The surface this antibody covered lies on the FDX-ACB domain of the phenylalanine--tRNA ligase beta subunit from Xanthomonas oryzae pv. oryzae. It consists largely of beta strands, flanked by loops and a helix, and mixes hydrophobic side chains with charged ones. All structures and binding effects described here were predicted, not measured.

Target: SRFPSVRRDLAFLVPDEVSWAAVSASVRTTVGPLLREVQLFDRYVGQGVAPGFKSLAMGLILQDNSRTLTDRDVDAVVTDVVAVIEREHRARIR

Starting antibody Fv: VH: QVQLVQSGAEVKKPGSSVKVSCKASGYTFNNDLIHWVRQAPGQGLEWIGVIILEFGRTAYNQKFKGRATITADKSTSTAYMELSSLRSEDTAVYYCAREPLTGGIINRNLDVWGQGTLVTVSS VL: QIQLTQSPSSLSASVGDRVTITCSASSSIYEIYWYQQKPGKAPKAWIYKTSKLASGVPSRFSGSGSGTDYTLTISSLQPEDFATYYCQQSSGYSSTFGGGTKVEIK

Predicted structure:
């Protein structure tokens, strides 16, 4: 694309039984064509994480082929992603 | 105002260890990331590692292969970096720096830096 | 693992000059961060997310770039701008700095 991509990284908790595949599918469906890529870059269980939960960190790469995304555009997408992972996967935002 | 205040300068002999402290004030010391970066005289910035305050989880530059240990004490709002088996090339100013985590967003910006701690390793 | 190469390593310039500093990444990245450091002082956050000025940074500074190539530009160099500038990127939780560019008075 002629327009720059934007990256946002999120860290959140989910129950152990929630797979990355399920989370990424919900994100892709919610964001749609603006989502160039979603990547898991950390998965952690251990000290500080409540039993039965794990911490995930993911990167969202956003791009529109027709224009430069504004901060407002990106913030709206992040808000929608947070909402879907909370609703569908019981995510808790850190 | 957000501040990171570091411990004072140290002179160390080769083979010993140093532990530098970084005390935070002016914000809640619970889930930001604290990075450690050093700068040898006349040289550039070299990343040592980071601690994720919420979990105590750390990541390190491979160069420091088990010589660096980063910890934190939430009760005193203080992060620490210990470097063992010191050599003369470890002479540097050591900085701590904050990377904010806001509403789950990892900001990537090292927005607040400590004043630096000179560690001199000499025989 | 991602290496940042700054160019030039140093430059001499006069007050009023247009100055451009480059930062090249060994593989494609999404954004770059810049820090200003004066002798004897800690670095200061200067430009974040490639192009956004930190609080208090004069408008003569700008940042741009994408992929592997990023720049910091000073449109009209002022006496207080003589400093060393570092680029930085993050991948996962790790961070990498460029080697720095020292801007000196001619």
């Amino acid at each position: 694309s002629r327009f720059p991509s934007v990256r946002r990284d999120l860290a959140f908790l989910v129950p152990d039984e929630v797979s990355w595949a399920a989370v990424s599918a919900s994100v892709r469906t919610t964001v749609g064509p603006l989502l160039r890529e979603v990547q898991l870059f950390d998965r952690y269980v251990g000290q500080g994480v409540a039993p039965g939960f794990k911490s995930l960190a993911m990167g969202l790469i956003l791009q529109d082929n027709s224009r430069t995304l504004t901060d407002r555009d990106v913030d709206a997408v992040v808000t929608d992603v947070v909402a879907v992972i909370e609703r569908e996967h019981r995510a808790r935002i850190r | 105002q957000v501040q990171l205040v570091q411990s004072g300068a140290e002179v160390k002999k080769p083979g010993s260890s140093v532990k530098v402290s970084c005390k935070a004030s002016g914000y809640t010391f619970n889930n930001d990331l604290i990075h450690w970066v050093r700068q040898a005289p006349g040289q550039g910035l070299e990343w040592i590692g980071v601690i994720i305050l919420e979990f105590g989880r750390t990541a390190y530059n491979q160069k420091f292969k088990g010589r660096a240990t980063i910890t934190a004490d939430k009760s005193t709002s203080t992060a620490y970096m210990e470097l063992s088996s010191l050599r003369s090339e470890d002479t540097a100013v050591y900085y701590c720096a904050r990377e904010p985590l806001t509403g789950g967003i990892i900001n990537r910006n090292l927005d607040v830096w400590g004043q630096g701690t000179l560690v001199t390793v000499s025989s | 693992q991602i290496q940042l190469t700054q160019s030039p390593s140093s430059l001499s310039a006069s007050v009023g000059d247009r100055v451009t500093i480059t930062c090249s990444a060994s593989s494609s990245i999404y954004e770059i961060y810049w820090y200003q450091q004066k002798p004897g002082k800690a670095p200061k956050a200067w430009i974040y997310k490639t192009s956004k000025l930190a609080s208090g940074v004069p408008s003569r500074f700008s940042g741009s770039g994408s992929g592997t190539d990023y720049t910091l530009t000073i449109s009209s160099l002022q006496p207080e701008d003589f400093a060393t500038y570092y680029c930085q990127q993050s991948s996962g939780y790790s961070s990498t700095f460029g080697g720095g560019t020292k801007v000196e008075i001619k």

Numbering is sequential along each chain. Antibody residues are marked heavy or light, and unmarked residues belong to the target.

At the start, CDR-H3 lay along a target strand, with backbone hydrogen bonds from heavy Gly104 to Ala11 and from heavy Ile106 to Asp9. The glycine also bonded to the terminal Arg94. Heavy Glu54, heavy Arg57, heavy Arg108 and light Lys52 formed salt bridges. This design was the first baseline, the running best on which each variant was built and against which it was judged.

The first variant combined heavy Gly104 to Val with light Tyr30 to Gln, light Lys52 to Arg and light Tyr93 to Ile. Predicted affinity fell sharply. The backbone bonds to Ala11 and Asp9 shifted by one residue, to heavy Gly103 and heavy Ile105, and the tyrosines' contacts with Ser5, Arg7 and Phe41 vanished. Either disruption could have been costly.

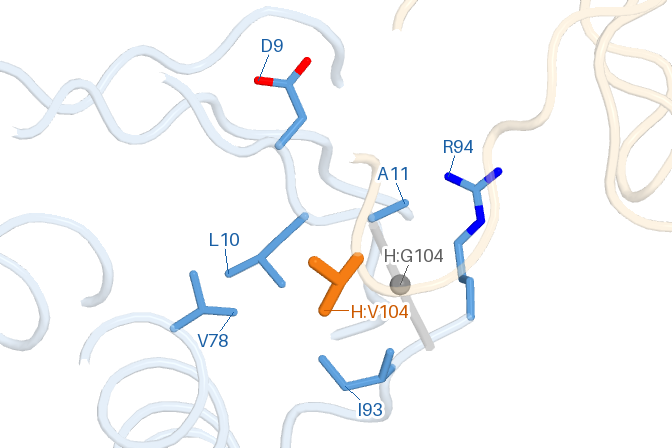
Heavy Gly104 to Val near target Leu10, Ala11 and Val78, with the old residue gray, the new one orange and the target blue. Only one of the repeated predictions is pictured each time, with dashes for its possible hydrogen bonds; the discussion ignores those that don't recur across predictions.

Heavy Glu54 to Leu with heavy Leu101 to Phe gave a better predicted binder, which became the baseline. In CDR-H2, the new leucine packed against Arg94 in place of the salt bridge, while heavy position 101 switched from Arg94 to Ala11. Heavy Phe55 left Tyr44, Gly48 and Val49 for Ala11, Phe12 and Leu13. Covering this hydrophobic stretch may have been worth more than the charge pair.

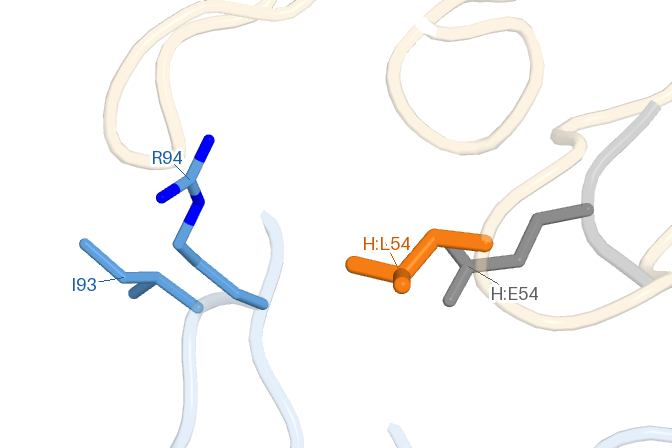
Heavy Glu54 to Leu beside target Ile93 and Arg94.

Heavy Leu54 to Ile, heavy Arg57 to Lys, light Glu31 to Asp and light Gly92 to Asn left predicted affinity about level and were not kept. The isoleucine still met Arg94, and the lysine preserved the positive charge facing Asp42.

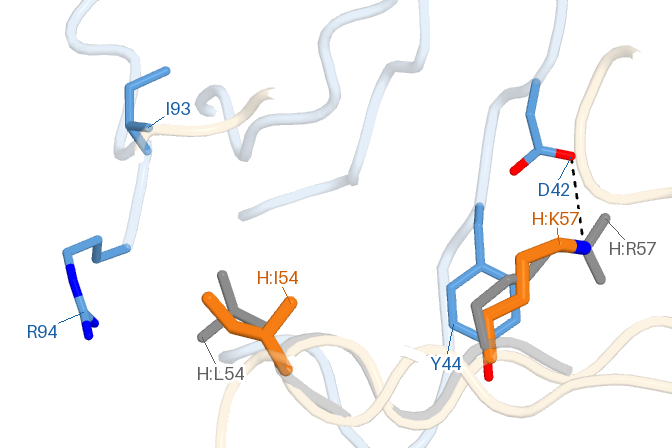
Heavy Arg57 to Lys and heavy Leu54 to Ile with target Asp42, Tyr44 and Arg94.

With heavy Ile52 to Ala, heavy Thr102 to Val, heavy Ile105 to Val and light Ser94 to Thr, predicted affinity rose slightly, and all four were carried forward. Only heavy position 105 steadily touched the target, where the shorter valine kept Leu10 and released Val78. Heavy Leu54 also reached Ile93, perhaps reflecting a small adjustment in fit.

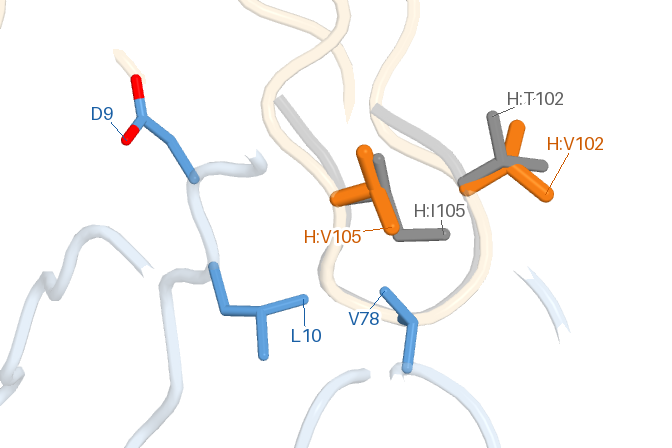
Heavy Ile105 to Val and heavy Thr102 to Val with target Asp9, Leu10 and Val78.

Heavy Leu33 to Phe and heavy Pro100 to Arg were together predicted to boost binding slightly, and joined the baseline. Neither position had a lasting target contact before or after, so the contacts do not explain the gain.

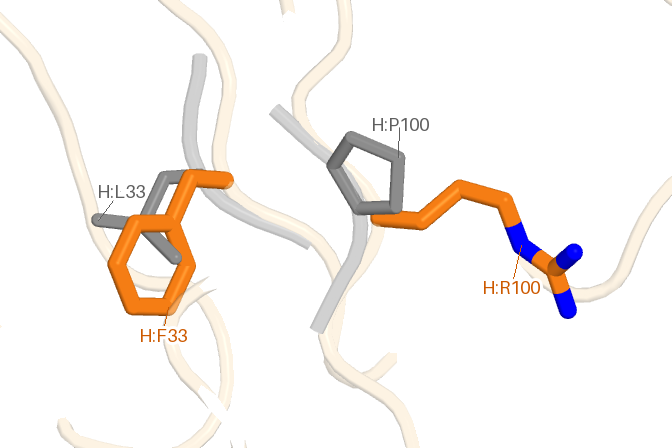
Heavy Leu33 to Phe and heavy Pro100 to Arg, with no target residue close enough to draw.

Heavy Gly104 to Trp with light Gly92 to Leu made a far poorer predicted binder. The tryptophan kept the Ala11 bond and reached Phe12, Val82, Ile85 and their neighbors, while the leucine met Phe41 and Asp42. However, heavy Leu54 lost Leu13 and Ile93, and heavy Phe55 lost Ala11. The added bulk may have displaced existing packing.

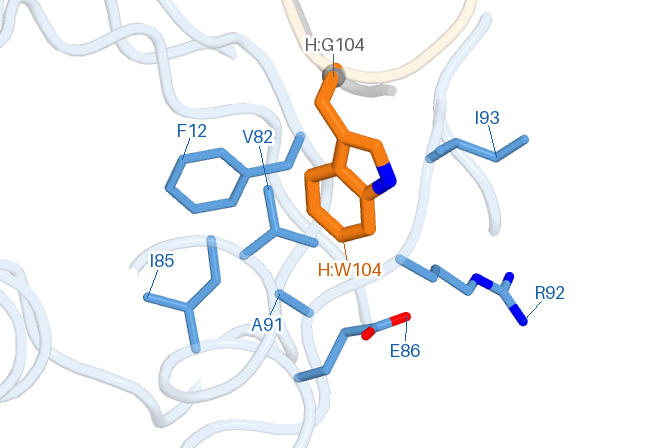
Heavy Gly104 to Trp among target Phe12, Val82, Ile85 and Ile93.

Pairing heavy Gly103 to Met with light Tyr93 to Val was predicted to diminish binding greatly. Methionine, like the glycine, only grazed the target. The tyrosine had covered Phe41, Asp42 and Ala57, whereas valine reached only Asp42, so the variant seemingly gave up a broad aromatic contact for little in return.

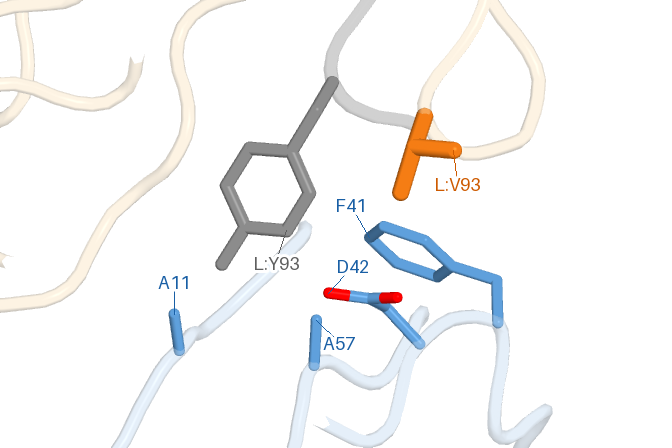
Light Tyr93 to Val beside target Phe41, Asp42 and Ala57.

Next came heavy Leu54 to Ile, heavy Arg57 to Lys, heavy Phe101 to Leu and heavy Gly104 to Pro, and predicted affinity fell steeply. Heavy position 101 lost Ala11, and heavy Phe55 lost Phe12 and Leu13. Proline retained the Ala11 backbone bond and added hydrophobic contacts, but its ring restricts the backbone and may have strained a loop suited to glycine.

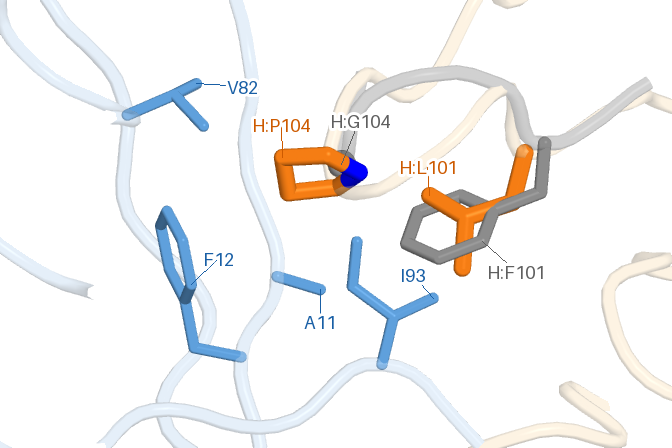
Heavy Gly104 to Pro and heavy Phe101 to Leu with target Ala11, Phe12, Val82 and Ile93.

Heavy Ile106 to Leu plus light Gly92 to Trp produced a comparable predicted binder, and the baseline stood. The leucine kept the Asp9 bond and Ala11 packing while exchanging Phe41 for Leu10. The tryptophan settled against Phe41, possibly compensating.

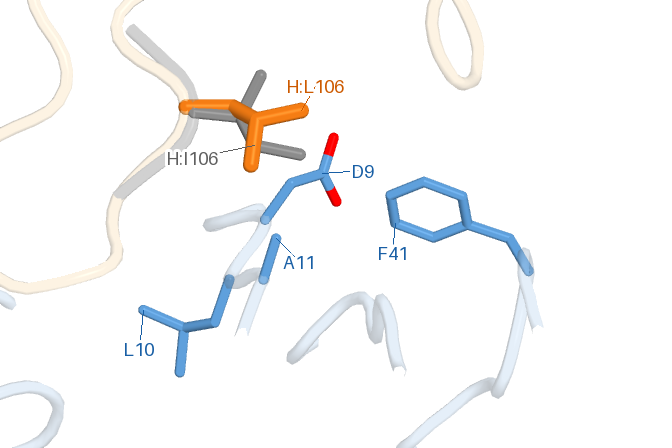
Heavy Ile106 to Leu with target Asp9, Leu10, Ala11 and Phe41.

A variant carrying heavy Arg57 to Trp, heavy Gly103 to Trp, light Tyr30 to Trp and light Tyr93 to Glu was a poorer predicted binder. It adopted a different pose, with the new residues meeting Arg28, Leu34, Arg87 and Ala25, respectively. Removing the Asp42 salt bridge and the ring over Phe41 while adding bulk probably undermined the original fit.

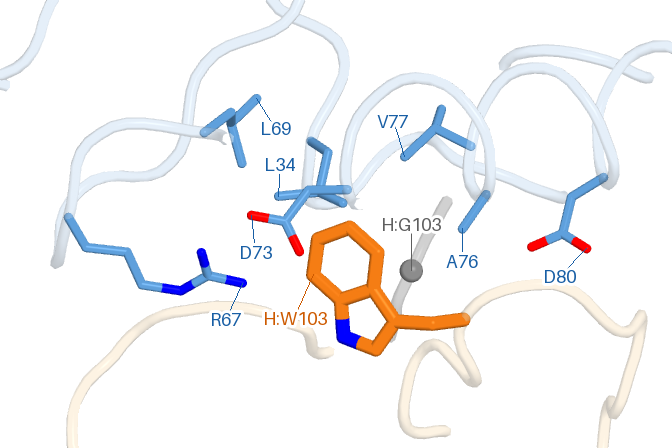
Heavy Gly103 to Trp near target Leu34, Asp73, Ala76 and Val77, with the old binder overlaid on the new pose.

Heavy Gly56 to Ile and heavy Ile106 to Lys were jointly predicted to diminish binding severely. The new isoleucine engaged Tyr44 and Gly48. The lysine held the Asp9 backbone bond but lost the packing against Ala11 and Phe41, suggesting that a charged side chain suits this nonpolar patch poorly, even beside an aspartate.

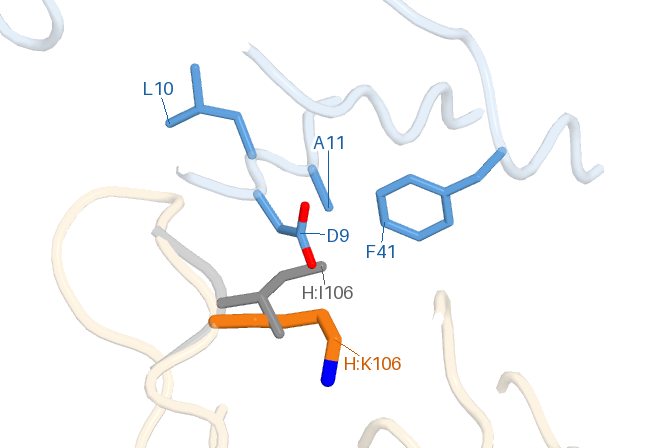
Heavy Ile106 to Lys with target Asp9, Ala11 and Phe41.

With just heavy Arg57 to Lys and heavy Phe101 to Leu, predicted affinity hardly moved, and neither was adopted. Lysine maintained the Asp42 and Tyr44 contacts, while leucine merely brushed Ala11. Both mutations had been in the proline variant, so their tolerance here points toward heavy Pro104 as the likely problem there.

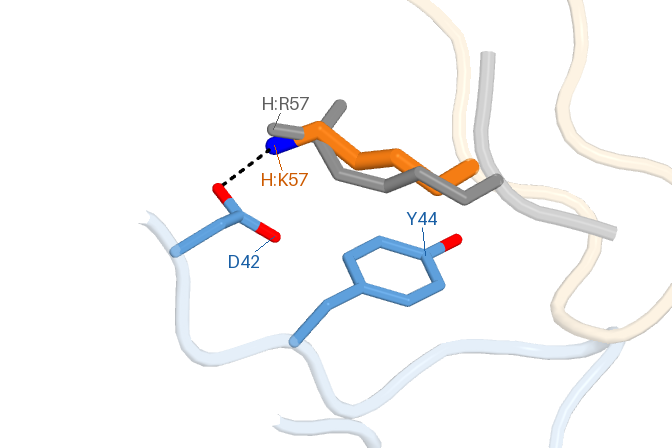
Heavy Arg57 to Lys beside target Asp42 and Tyr44.

Combining heavy Asn31 to Phe, heavy Gly56 to Asp, heavy Phe101 to Leu and heavy Gly104 to Val made predicted affinity fall. The phenylalanine lay against Ile93 and Arg94, and the valine against Leu10, Phe12, Val82 and Ile93. Meanwhile heavy Leu54 lost Leu13 and Arg94, and heavy Val105 lost Leu10, as though the newcomers competed with them for the same surface.

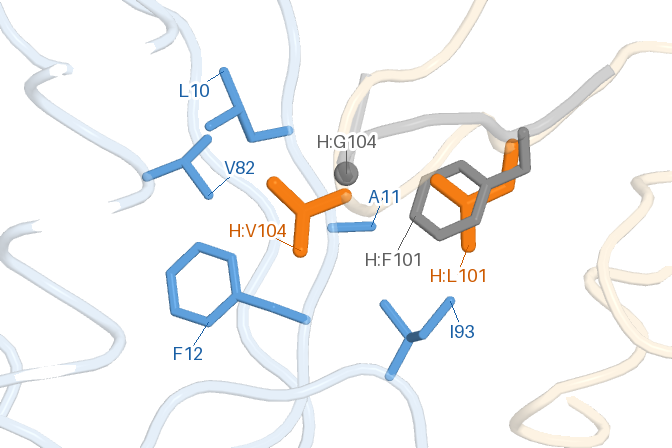
Heavy Gly104 to Val and heavy Phe101 to Leu with target Leu10, Ala11, Phe12 and Val82.

Heavy Thr28 to Asn and heavy Arg100 to Glu left predicted affinity essentially unchanged and were set aside. Neither site held a steady target contact. The tolerated charge reversal suggests that positive charge at heavy position 100 was not essential.

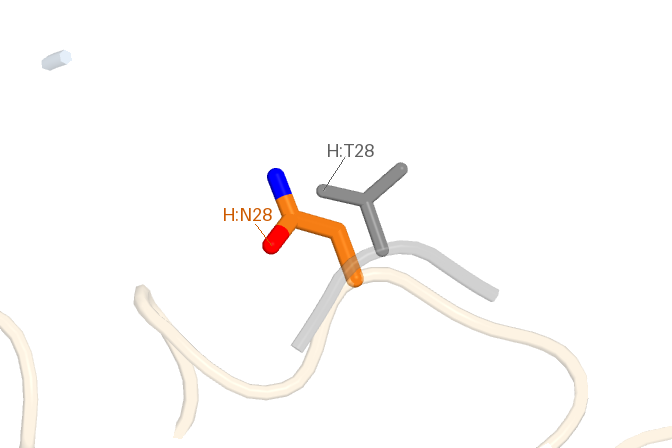
Heavy Thr28 to Asn, with no target residue near enough to show.

Heavy Asn31 to Asp, heavy Gly56 to Leu, light Tyr30 to Phe and light Lys49 to Gln yielded a similar predicted binder, leaving the baseline in place. The aspartate formed a salt bridge with Arg94, the glutamine removed a positive charge near Arg8, and the phenylalanine still covered Arg7 and Ile61. Any electrostatic benefit may have been offset as heavy Leu54 lost Leu13 and Ile93.

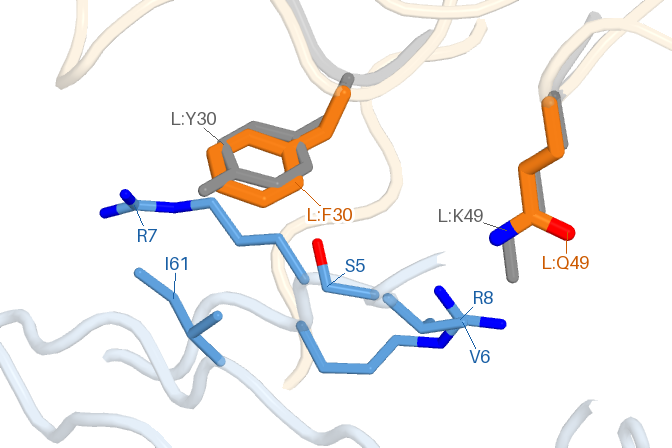
Light Tyr30 to Phe and light Lys49 to Gln with target Arg7, Arg8 and Ile61.

When heavy Gly56 to Asp, heavy Phe101 to Leu and heavy Gly104 to Val were joined by light Ser51 to Asp, predicted affinity fell slightly. The valine again added packing and kept the Ala11 bond, but heavy Leu54 lost Leu13 and heavy Ile106 lost Phe41. Light Asp51 made no steady contact. With heavy Asn31 unmutated this time, heavy Leu54 kept Arg94, which may explain the milder decline.

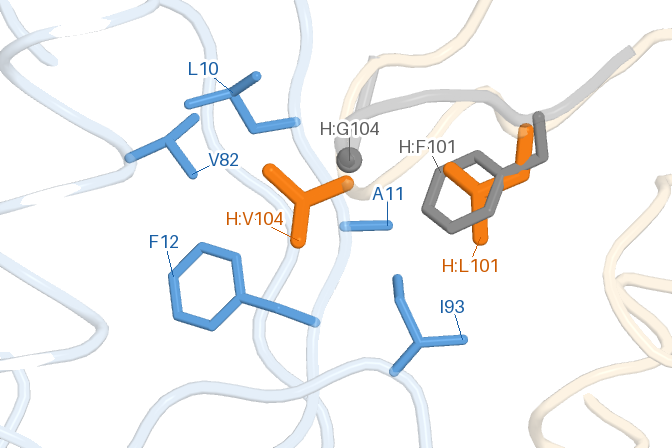
Heavy Gly104 to Val and heavy Phe101 to Leu near target Ala11, Phe12, Val82 and Ile93.

Heavy Gly103 to Leu with light Gly92 to Ile gave a much poorer predicted binder. The antibody could not be placed reliably, leaving no new contacts to interpret. Since light position 92 had accepted asparagine and tryptophan, suspicion falls on heavy position 103, where glycine had skimmed Leu10, Val82 and Ile93.

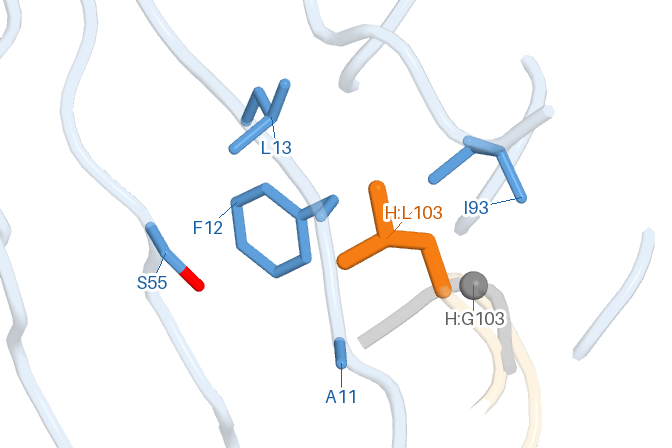
Heavy Gly103 to Leu near target Ala11, Phe12 and Leu13, with the old binder overlaid on the new pose.

Together, heavy Phe101 to Met and heavy Val105 to Trp were predicted to diminish binding. Tryptophan spread beyond Leu10 to Arg8, Asp9 and Val78, but methionine scarcely reached Ala11. Heavy Phe55 also left Ala11 and returned toward Tyr44, Gly48 and Val49, apparently undoing part of its earlier rearrangement.

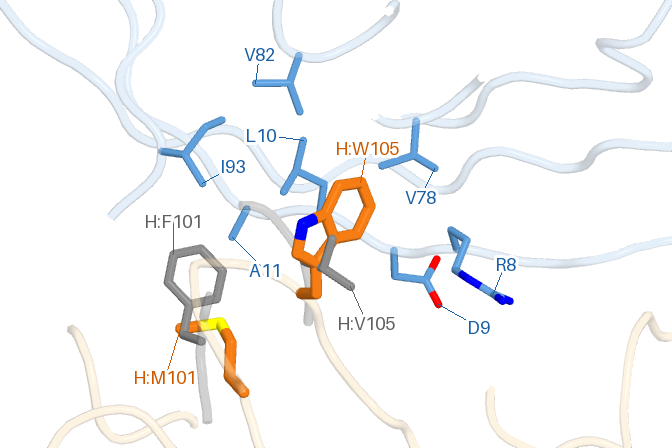
Heavy Val105 to Trp and heavy Phe101 to Met with target Arg8, Leu10, Ala11 and Val78.

The best design overall was the fifth variant, a far better predicted binder than the start, with a confidently modelled interface. It carried heavy-chain Phe33, Ala52, Leu54, Arg100, Phe101, Val102 and Val105, plus light Thr94.

Final antibody Fv: VH: QVQLVQSGAEVKKPGSSVKVSCKASGYTFNNDFIHWVRQAPGQGLEWIGVIALLFGRTAYNQKFKGRATITADKSTSTAYMELSSLRSEDTAVYYCARERFVGGVINRNLDVWGQGTLVTVSS VL: QIQLTQSPSSLSASVGDRVTITCSASSSIYEIYWYQQKPGKAPKAWIYKTSKLASGVPSRFSGSGSGTDYTLTISSLQPEDFATYYCQQSSGYTSTFGGGTKVEIK

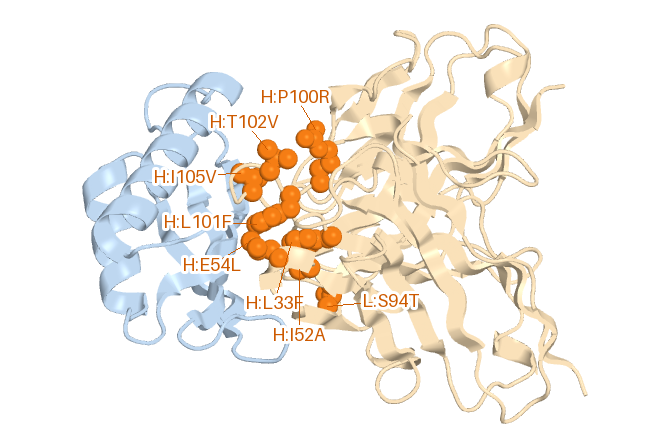
The whole final complex, with the target pale blue, the binder pale orange and side chains that differ from the start as orange spheres.

Against this target, the predictions favor a CDR-H3 that pairs its backbone with Asp9 and Ala11 through heavy positions 106 and 104. That loop fared best with glycines at heavy 103 and 104, a modest aliphatic side chain at heavy 105, and isoleucine or leucine at heavy 106. Hydrophobic residues at heavy 54, 55 and 101 cover Ala11 through Leu13 and the target's terminus, while aromatic rings at light 30 and 93 cover Arg7, Ile61 and Phe41. Positive side chains at heavy 57, heavy 108 and light 52 complement Asp42, Asp9 and Asp71.

Because mutations always came in groups, these individual preferences remain inferences. The predictions argue against replacing either CDR-H3 glycine, putting great bulk at heavy 105 or lysine at heavy 106, and removing the ring at light 93. Above all, they disfavor extra contacts that come at the expense of the existing fit along the target strand.